The target was pullulanase from Bacillales, possibly a single domain of it: MQIDEYLVEKLVDPTGILTGDRYEFRLYLTLDEDDELYTEEGAGLRVLYKEDGDDKAVVSYHFFDRSTEEVLDFELEEEELELVLEFCKTHLE

The starting antibody Fv, numbered sequentially along each chain, was: VH: QVQLQESGPGLVKPSQTLSLTCSFSGFSLSTSDSAVGWIRQPSGKGLEWLAHIIWNDNKYYNPSLKSRLTISKDTSKNQVSLKITSVTAADTAVYFCAHPLEDQGTFAYWGQGTLVTVSS VL: DIQMTQSTSSLSASVGDRVTITCRASQSIDYFLNWYQQKPGKAVKLLIYYIVYAASGVPSRFSGSGSGTDYTLTISSLQQEDFATYFCQQIATSHLTFGQGTKLEIK

Computed backbone of the complex, before any changes:
């Protein structure tokens, strides 16, 4: 699994409840042809990421089809989740 | 496990003050990102957010009702109170209290609700 | 203030149907759109938060989508237990508002 492109947006909490920062990423993926998610058009991942001091975590995510933007019912493996978390930590630009 | 329970008077006369209490367990209102909100629903109608209070005692009110609403907390009792002054028949509703998802500002854990009827 | 409009107040469908419930905001709200389910005599249940994210324990047949002013909740294959009223909610401003609800009934 490789991340080719990304978009990130900081979410400002209008409710006043939350501490720390929230970001939404859109990650656009390159997958092996034998991957269950493989399409010629590719897949993406929407990620809700938080930073609150040293507390940095992926709060939620879902896969989507790049061409239709429909949600795909797949889950990240533990190693993939760590890759995504590390990507979010280092790409807040 | 997060639980919330509303209690109220059941019946209130017009022009009086309606007082509601939310008793909760499974979370603390002194912990950051913690909050309790009040939402009501008139019979057969939609949901209306009223107010919420957060862990640092900041208060947020529905601006259409703000002059009539007072929210407060007693962290040591795990309770949140809501008062609505000068009630009318329009205030007849089921009243819910709720708590947000961990790490999110979205109310996810709701009580069962308590019916309050405003009637002479 | 942002008003949320669910133009369909009642909708009939059969088990197995794909169902779409719509919600329109009076101005753009980007990310802060939630969906709730309410069954008679039951607590209100959060289904989807921030347009697309499913709450814990929500079946995968529920999905959210939309942007700007137009939002949808989709149930890909309706089940018996899905008969309920569905509300959208925005939390994009200091005045949190709900749609008026869409009641989903079995045909």
């Amino acid at each position: 699994m490789q991340i080719d492109e990304y978009l990130v947006e900081k979410l400002v909490d209008p409710t006043g409840i939350l501490t720390g920062d929230r970001y939404e990423f859109r990650l656009y993926l390159t997958l092996d042809e034998d991957d269950e998610l493989y399409t010629e058009e590719g897949a993406g991942l929407r990620v809700l990421y938080k930073e609150d001091g040293d507390d940095k975590a992926v709060v939620s995510y879902h896969f989507f089809d790049r061409s239709t933007e429909e949600v795909l019912d797949f889950e990240l493996e533990e190693e993939e989740l760590e890759l995504v978390l590390e990507f979010c930590k280092t790409h807040l630009e | 496990q997060v639980q919330l329970q509303e209690s109220g008077p059941g019946l209130v006369k017009p022009s009086q003050t309606l007082s509601l209490t939310c008793s909760f367990s499974g979370f603390s209102l002194s912990t950051s990102d913690s909050a309790v909100g009040w939402i009501r629903q008139p019979s057969g109608k939609g949901l209306e957010w009223l107010a919420h209070i957060i862990w640092n005692d900041n208060k947020y009110y529905n601006p259409s009702l703000k002059s009539r609403l007072t929210i407060s907390k007693d962290t040591s009792k795990n309770q949140v109170s809501l008062k609505i002054t000068s009630v009318t028949a329009a205030d007849t509703a089921v009243y819910f209290c709720a708590h947000p998802l961990e790490d999110q500002g979205t109310f996810a854990y709701w009580g069962q609700g308590t019916l309050v009827t405003v009637s002479s | 203030d942002i008003q949320m409009t669910q133009s369909t107040s009642s909708l009939s469908a059969s088990v197995g149907d794909r169902v779409t419930i719509t919600c329109r905001a009076s101005q753009s709200i980007d990310y802060f759109l939630n969906w709730y389910q309410q069954k008679p005599g039951k607590a209100v249940k959060l289904l989807i938060y921030y347009i697309v994210y499913a709450a814990s324990g929500v079946p995968s047949r529920f999905s959210g989508s939309g942007s700007g002013t137009d939002y949808t909740l989709t149930i890909s294959s309706l089940q018996q237990e899905d008969f309920a009223t569905y509300f959208c909610q925005q939390i994009a401003t200091s005045h949190l508002t709900f749609g008026q609800g869409t009641k989903l009934e079995i045909k």

All structures and binding outcomes reported here were computed, and none was measured.

The first design had leucine in place of heavy-chain Gly105, asparagine in place of light-chain Tyr31 and leucine in place of light-chain Tyr49. Tyr31 had hydrogen-bonded to target Glu9 and rested against Leu11 and Glu24, while the other two only grazed the target. The modelled interaction became much weaker, leaving the starting antibody as the incumbent. No reliable pose emerged to explain why.

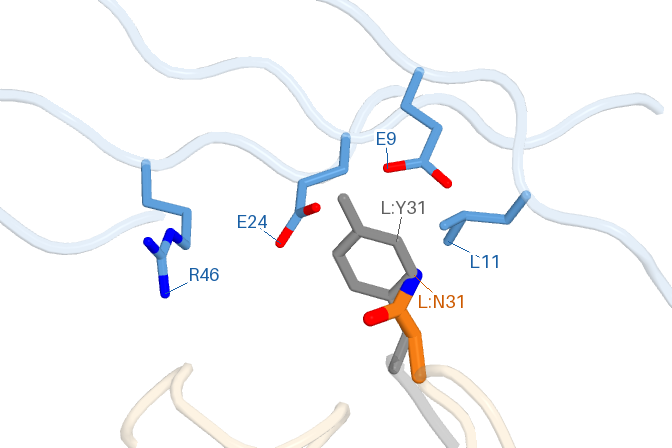
Asparagine (orange) in place of light-chain Tyr31 (gray), with target Glu9, Leu11 and Glu24 (blue). Dashes in these pictures mark polar contacts in a single prediction; the text counts only contacts that most of the models share.

The second design combined asparagine in place of light-chain Tyr31, tyrosine in place of light-chain Phe32 and proline in place of light-chain Tyr53. Phe32 had touched target Pro14; Tyr53 had hydrogen-bonded to target Glu24 and lain across Leu48, Ser60, Tyr61 and His62. The modelled interaction weakened. The new tyrosine reached target Leu11 and Val12, but the asparagine made no lasting contact and the proline kept only His62, losses that probably outweighed the gain.

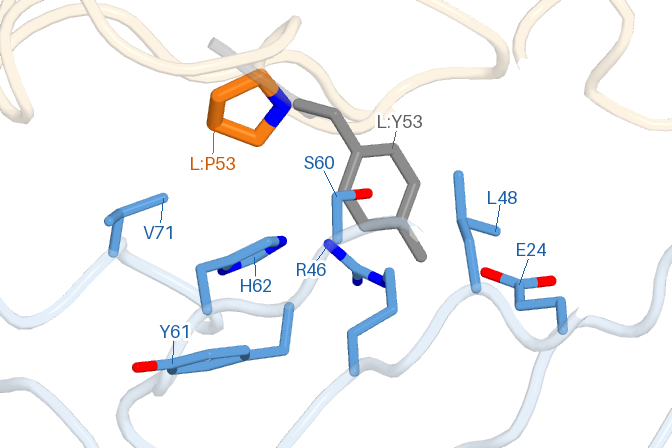
Proline in place of light-chain Tyr53, with target Glu24, Leu48 and His62.

Next came methionine in place of heavy-chain Ser32, which grazed target Thr19, phenylalanine in place of light-chain Tyr50, which touched target Leu48, and alanine in place of light-chain Tyr53. Predicted binding was essentially unchanged. In a shifted pose, methionine met target Thr19 and phenylalanine met Leu48 and Val59, perhaps compensating for the missing ring.

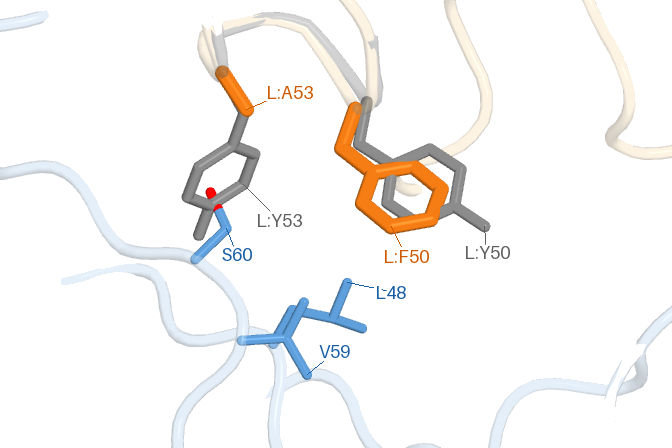
Alanine and phenylalanine in place of light-chain Tyr53 and Tyr50, with target Leu48, Val59 and Ser60, the old binder overlaid on the new pose.

Methionine in place of light-chain Tyr49 altered a framework residue that brushed target Leu48 and Ser60. This weakened the modelled interaction. Methionine found no steady partner, but so little contact was lost that the ring may have mattered by supporting neighbouring loops.

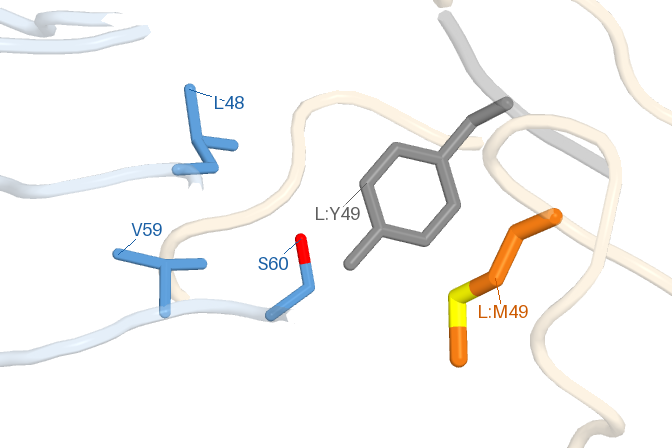
Methionine in place of light-chain Tyr49, with target Leu48, Val59 and Ser60.

The fifth design had leucine in place of heavy-chain Asp33, threonine in place of heavy-chain Ile54 and phenylalanine in place of light-chain Ala92. Asp33 had touched target Leu18, hydrogen-bonded to Thr19 and paired with Arg22; Ile54 had contacted target Ile17, and Ala92 had skimmed target Pro14. The modelled interaction was far weaker. Leucine touched Thr19 without hydrogen bonds and threonine lost Ile17, suggesting a loosened hold on this target loop.

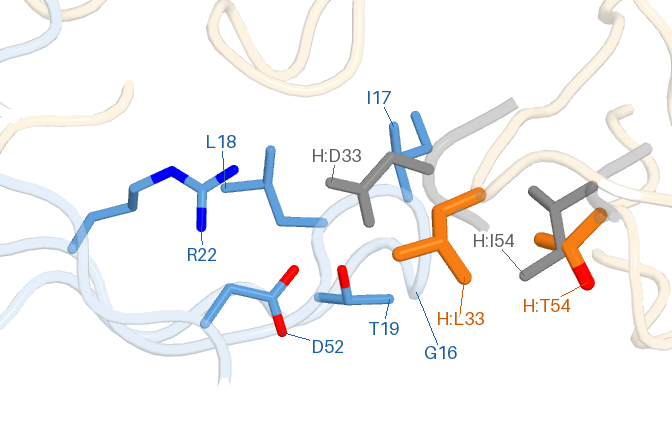
Leucine and threonine in place of heavy-chain Asp33 and Ile54, with target Ile17, Thr19 and Arg22.

Tyrosine in place of heavy-chain Asp33 was then combined with asparagine in place of heavy-chain His52 and histidine in place of light-chain Tyr53. His52 had hydrogen-bonded to the target's Thr15 backbone and touched Ile17. A weaker modelled interaction resulted. The pose moved, and although the new histidine bonded to target Ser60, both heavy-chain positions lost their hydrogen bonds, a plausible cause.

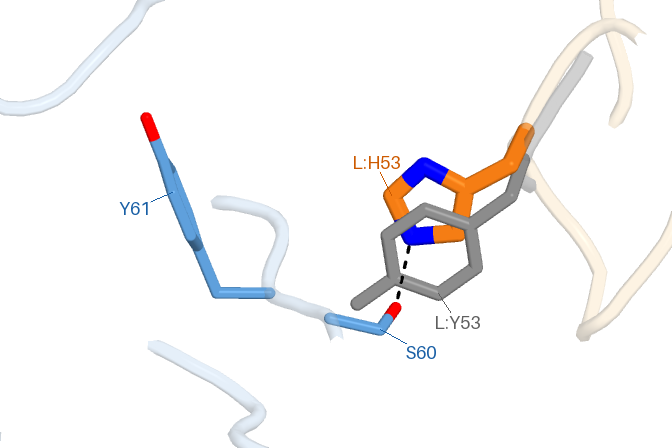
Histidine in place of light-chain Tyr53, with target Ser60 and Tyr61, the old binder overlaid on the new pose.

The seventh design carried glutamine in place of heavy-chain His52, methionine in place of light-chain Tyr50 and leucine in place of light-chain Tyr53. Both tyrosines had leaned on target Leu48. The modelled interaction weakened sharply. The antibody could not be placed with confidence, so contacts offered no explanation.

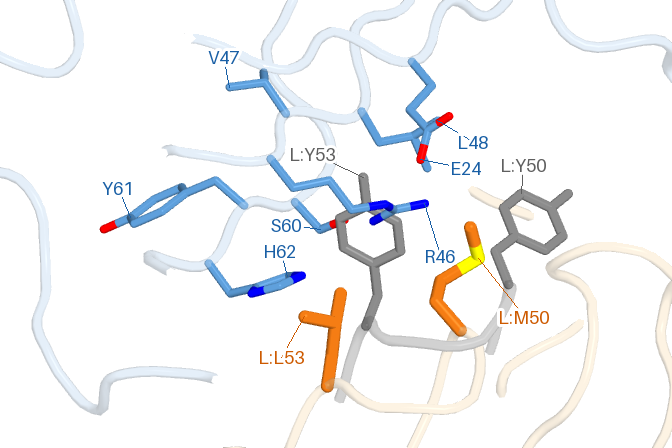
Leucine and methionine in place of light-chain Tyr53 and Tyr50, with target Glu24, Leu48 and His62.

Asparagine in place of light-chain Tyr31, the partner of target Glu9, was then tested alone. The modelled interaction held steady, and the substitution was not kept. Asparagine preserved the Glu9 hydrogen bond and Leu11 contact, suggesting that the first two designs suffered from their other substitutions or from the combinations.

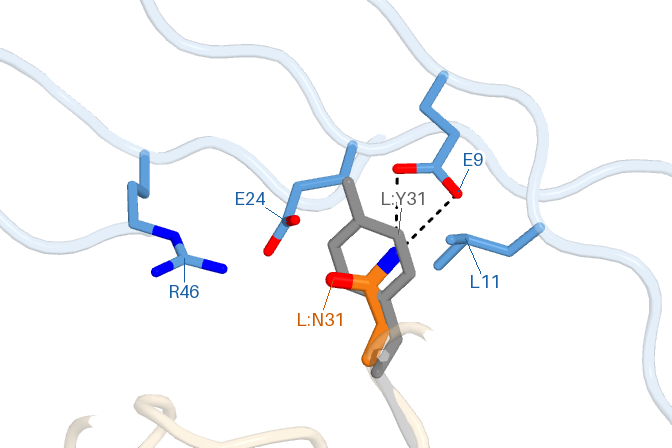
Asparagine in place of light-chain Tyr31, with target Glu9 and Leu11.

The ninth design had asparagine in place of heavy-chain Asp33, valine in place of heavy-chain Gln104 and tyrosine in place of light-chain Phe32. Asp33 had sat near the like-charged target Asp52, Gln104 had grazed target Leu18, Arg22, Leu48 and Val59, and Phe32 had touched target Pro14. The modelled interaction grew stronger, and this design became the incumbent. Asparagine kept the hydrogen bonds to target Thr19 without the repulsion, while heavy-chain Asp103 took over the salt bridge to target Arg22. Tyrosine bonded to the target's Val12 backbone, and valine remained peripheral. Charge relief and the new bond may both have helped, but neither was isolated.

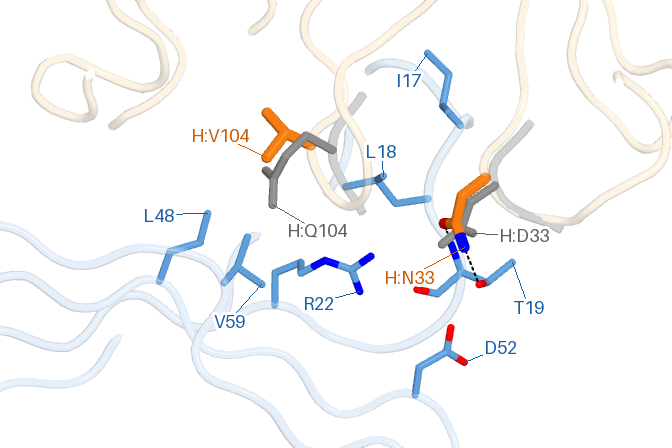
Asparagine and valine in place of heavy-chain Asp33 and Gln104, with target Thr19, Arg22 and Asp52.

Arginine in place of light-chain Ile51 changed a position with no steady target contact. The modelled interaction strengthened, and arginine joined the incumbent. Its proximity to the like-charged target Arg46 did not explain this. The benefit may have been indirect, since light-chain Tyr32 and Leu96 gained contacts with target Leu11 and Thr15, respectively, although light-chain Tyr31 lost some packing.

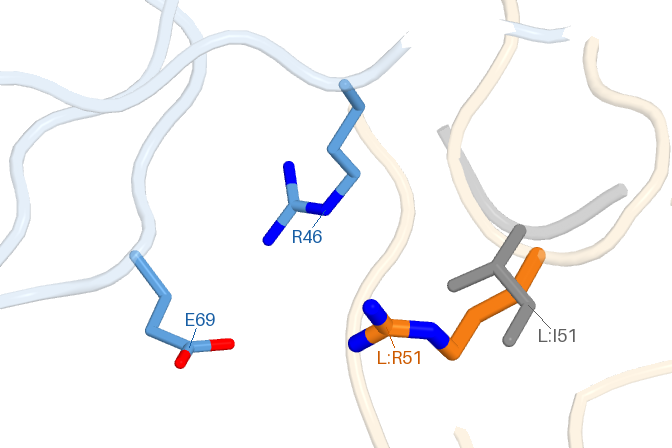
Arginine in place of light-chain Ile51, with target Arg46 and Glu69.

The next design had leucine in place of heavy-chain Ala35, isoleucine in place of heavy-chain Pro100 and tyrosine in place of light-chain Arg51. Both heavy-chain residues had lain against target Ile17. The modelled interaction became far weaker. Their replacements still touched Ile17, and tyrosine bonded to target Arg26, but heavy-chain Asn33, His52 and Ile54 lost packing on the target loop. The added bulk probably crowded the pocket around Ile17.

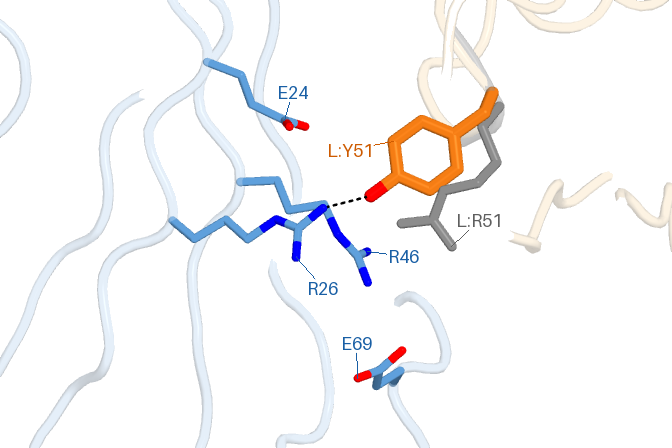
Tyrosine in place of light-chain Arg51, with target Arg26 and Arg46.

Tyrosine in place of heavy-chain Ser32, which only skimmed target Thr19, left the modelled interaction about level with the incumbent's. The ring settled against Thr19, apparently to little advantage.

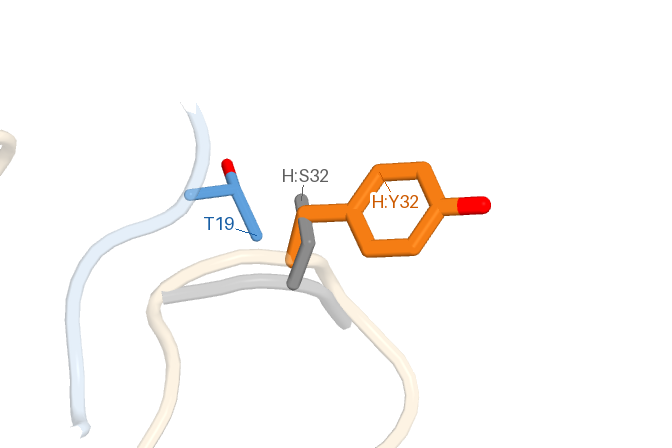
Tyrosine in place of heavy-chain Ser32, with target Thr19.

Arginine in place of the same heavy-chain Ser32 made no appreciable difference to predicted binding. It touched target Thr19 and formed a salt bridge with Asp52, whose value may have been offset by the cost of shedding water.

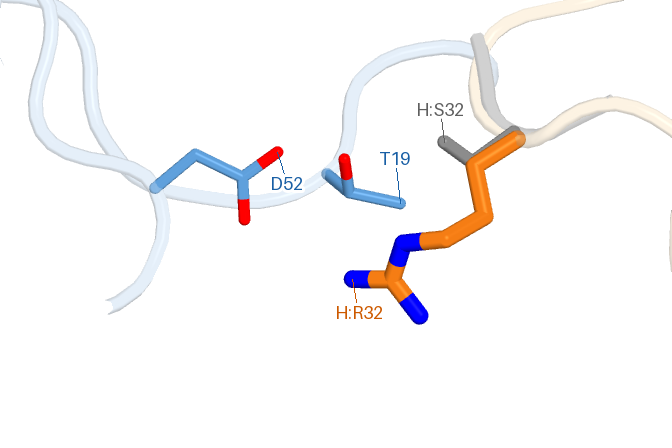
Arginine in place of heavy-chain Ser32, with target Thr19 and Asp52.

With glutamine in place of heavy-chain Ser32, the modelled interaction was again unchanged. Glutamine also rested on target Thr19, suggesting a tolerant edge position, and the incumbent retained serine.

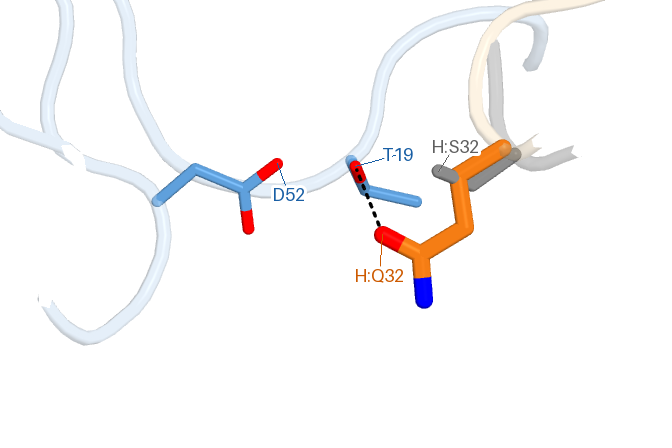
Glutamine in place of heavy-chain Ser32, with target Thr19 and Asp52.

Another design had aspartate in place of heavy-chain Asn33, glycine in place of heavy-chain Asp103 and phenylalanine in place of light-chain Tyr53. Asp103 had formed salt bridges with target Arg22 and Lys50, and Tyr53 had bonded to target Glu24. The modelled interaction got weaker. Those links vanished, despite phenylalanine's extensive packing, and aspartate again faced target Asp52. Any of these changes could have contributed.

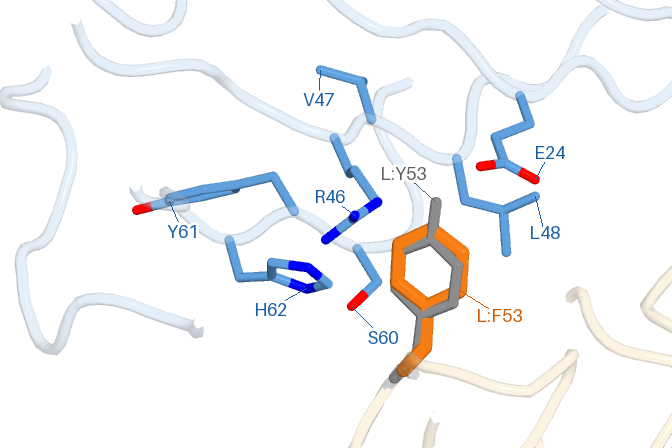
Phenylalanine in place of light-chain Tyr53, with target Glu24, Leu48 and His62.

Glycine in place of heavy-chain Ser32 was tried with serine in place of heavy-chain Asp103 and tryptophan in place of light-chain Tyr53. Asp103 had also touched target Val59. The modelled interaction stayed much the same, and the incumbent stood. Glycine merely grazed target Thr19, serine kept Val59 and a backbone hydrogen bond to Arg22, and tryptophan bonded to Glu24 while covering the strands. The salt bridges therefore seemed dispensable, at least in this combination.

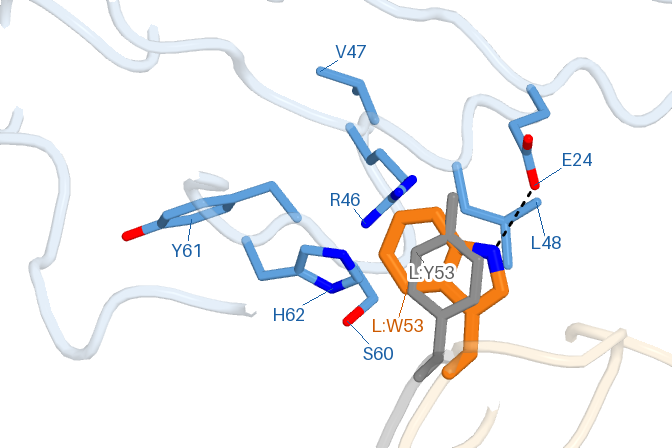
Tryptophan in place of light-chain Tyr53, with target Glu24, Leu48 and His62.

The best design overall was the tenth, whose modelled interaction was far stronger than the starting antibody's. It carried heavy-chain Asn33 and Val104 and light-chain Tyr32 and Arg51 in a confidently predicted complex: VH: QVQLQESGPGLVKPSQTLSLTCSFSGFSLSTSNSAVGWIRQPSGKGLEWLAHIIWNDNKYYNPSLKSRLTISKDTSKNQVSLKITSVTAADTAVYFCAHPLEDVGTFAYWGQGTLVTVSS VL: DIQMTQSTSSLSASVGDRVTITCRASQSIDYYLNWYQQKPGKAVKLLIYYRVYAASGVPSRFSGSGSGTDYTLTISSLQQEDFATYFCQQIATSHLTFGQGTKLEIK

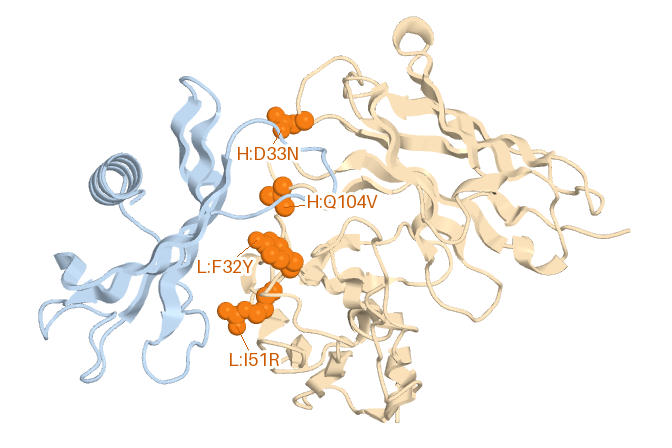
The final complex, with the target pale blue, the binder pale orange and the substituted side chains as orange spheres.

Taken together, the predictions favored a close fit around the target loop from Thr15 to Thr19. Compact heavy-chain Ala35 and Pro100 surrounded target Ile17 along with heavy-chain His52 and Ile54, and neutral heavy-chain Asn33 hydrogen-bonded to target Thr19. On the light chain, they favored Tyr49, Arg51, a tyrosine at position 32 reaching the target backbone, and an aromatic hydrogen-bond donor at position 53 facing target Glu24, although alanine was tolerated there in a shifted pose. Of these preferences, only Tyr49 and Arg51 rested on single substitutions. Enlarging heavy-chain Ser32 brought no predicted benefit, and the combined substitutions argued against crowding target Ile17 or trading the loop's hydrogen bonds for hydrophobic contact.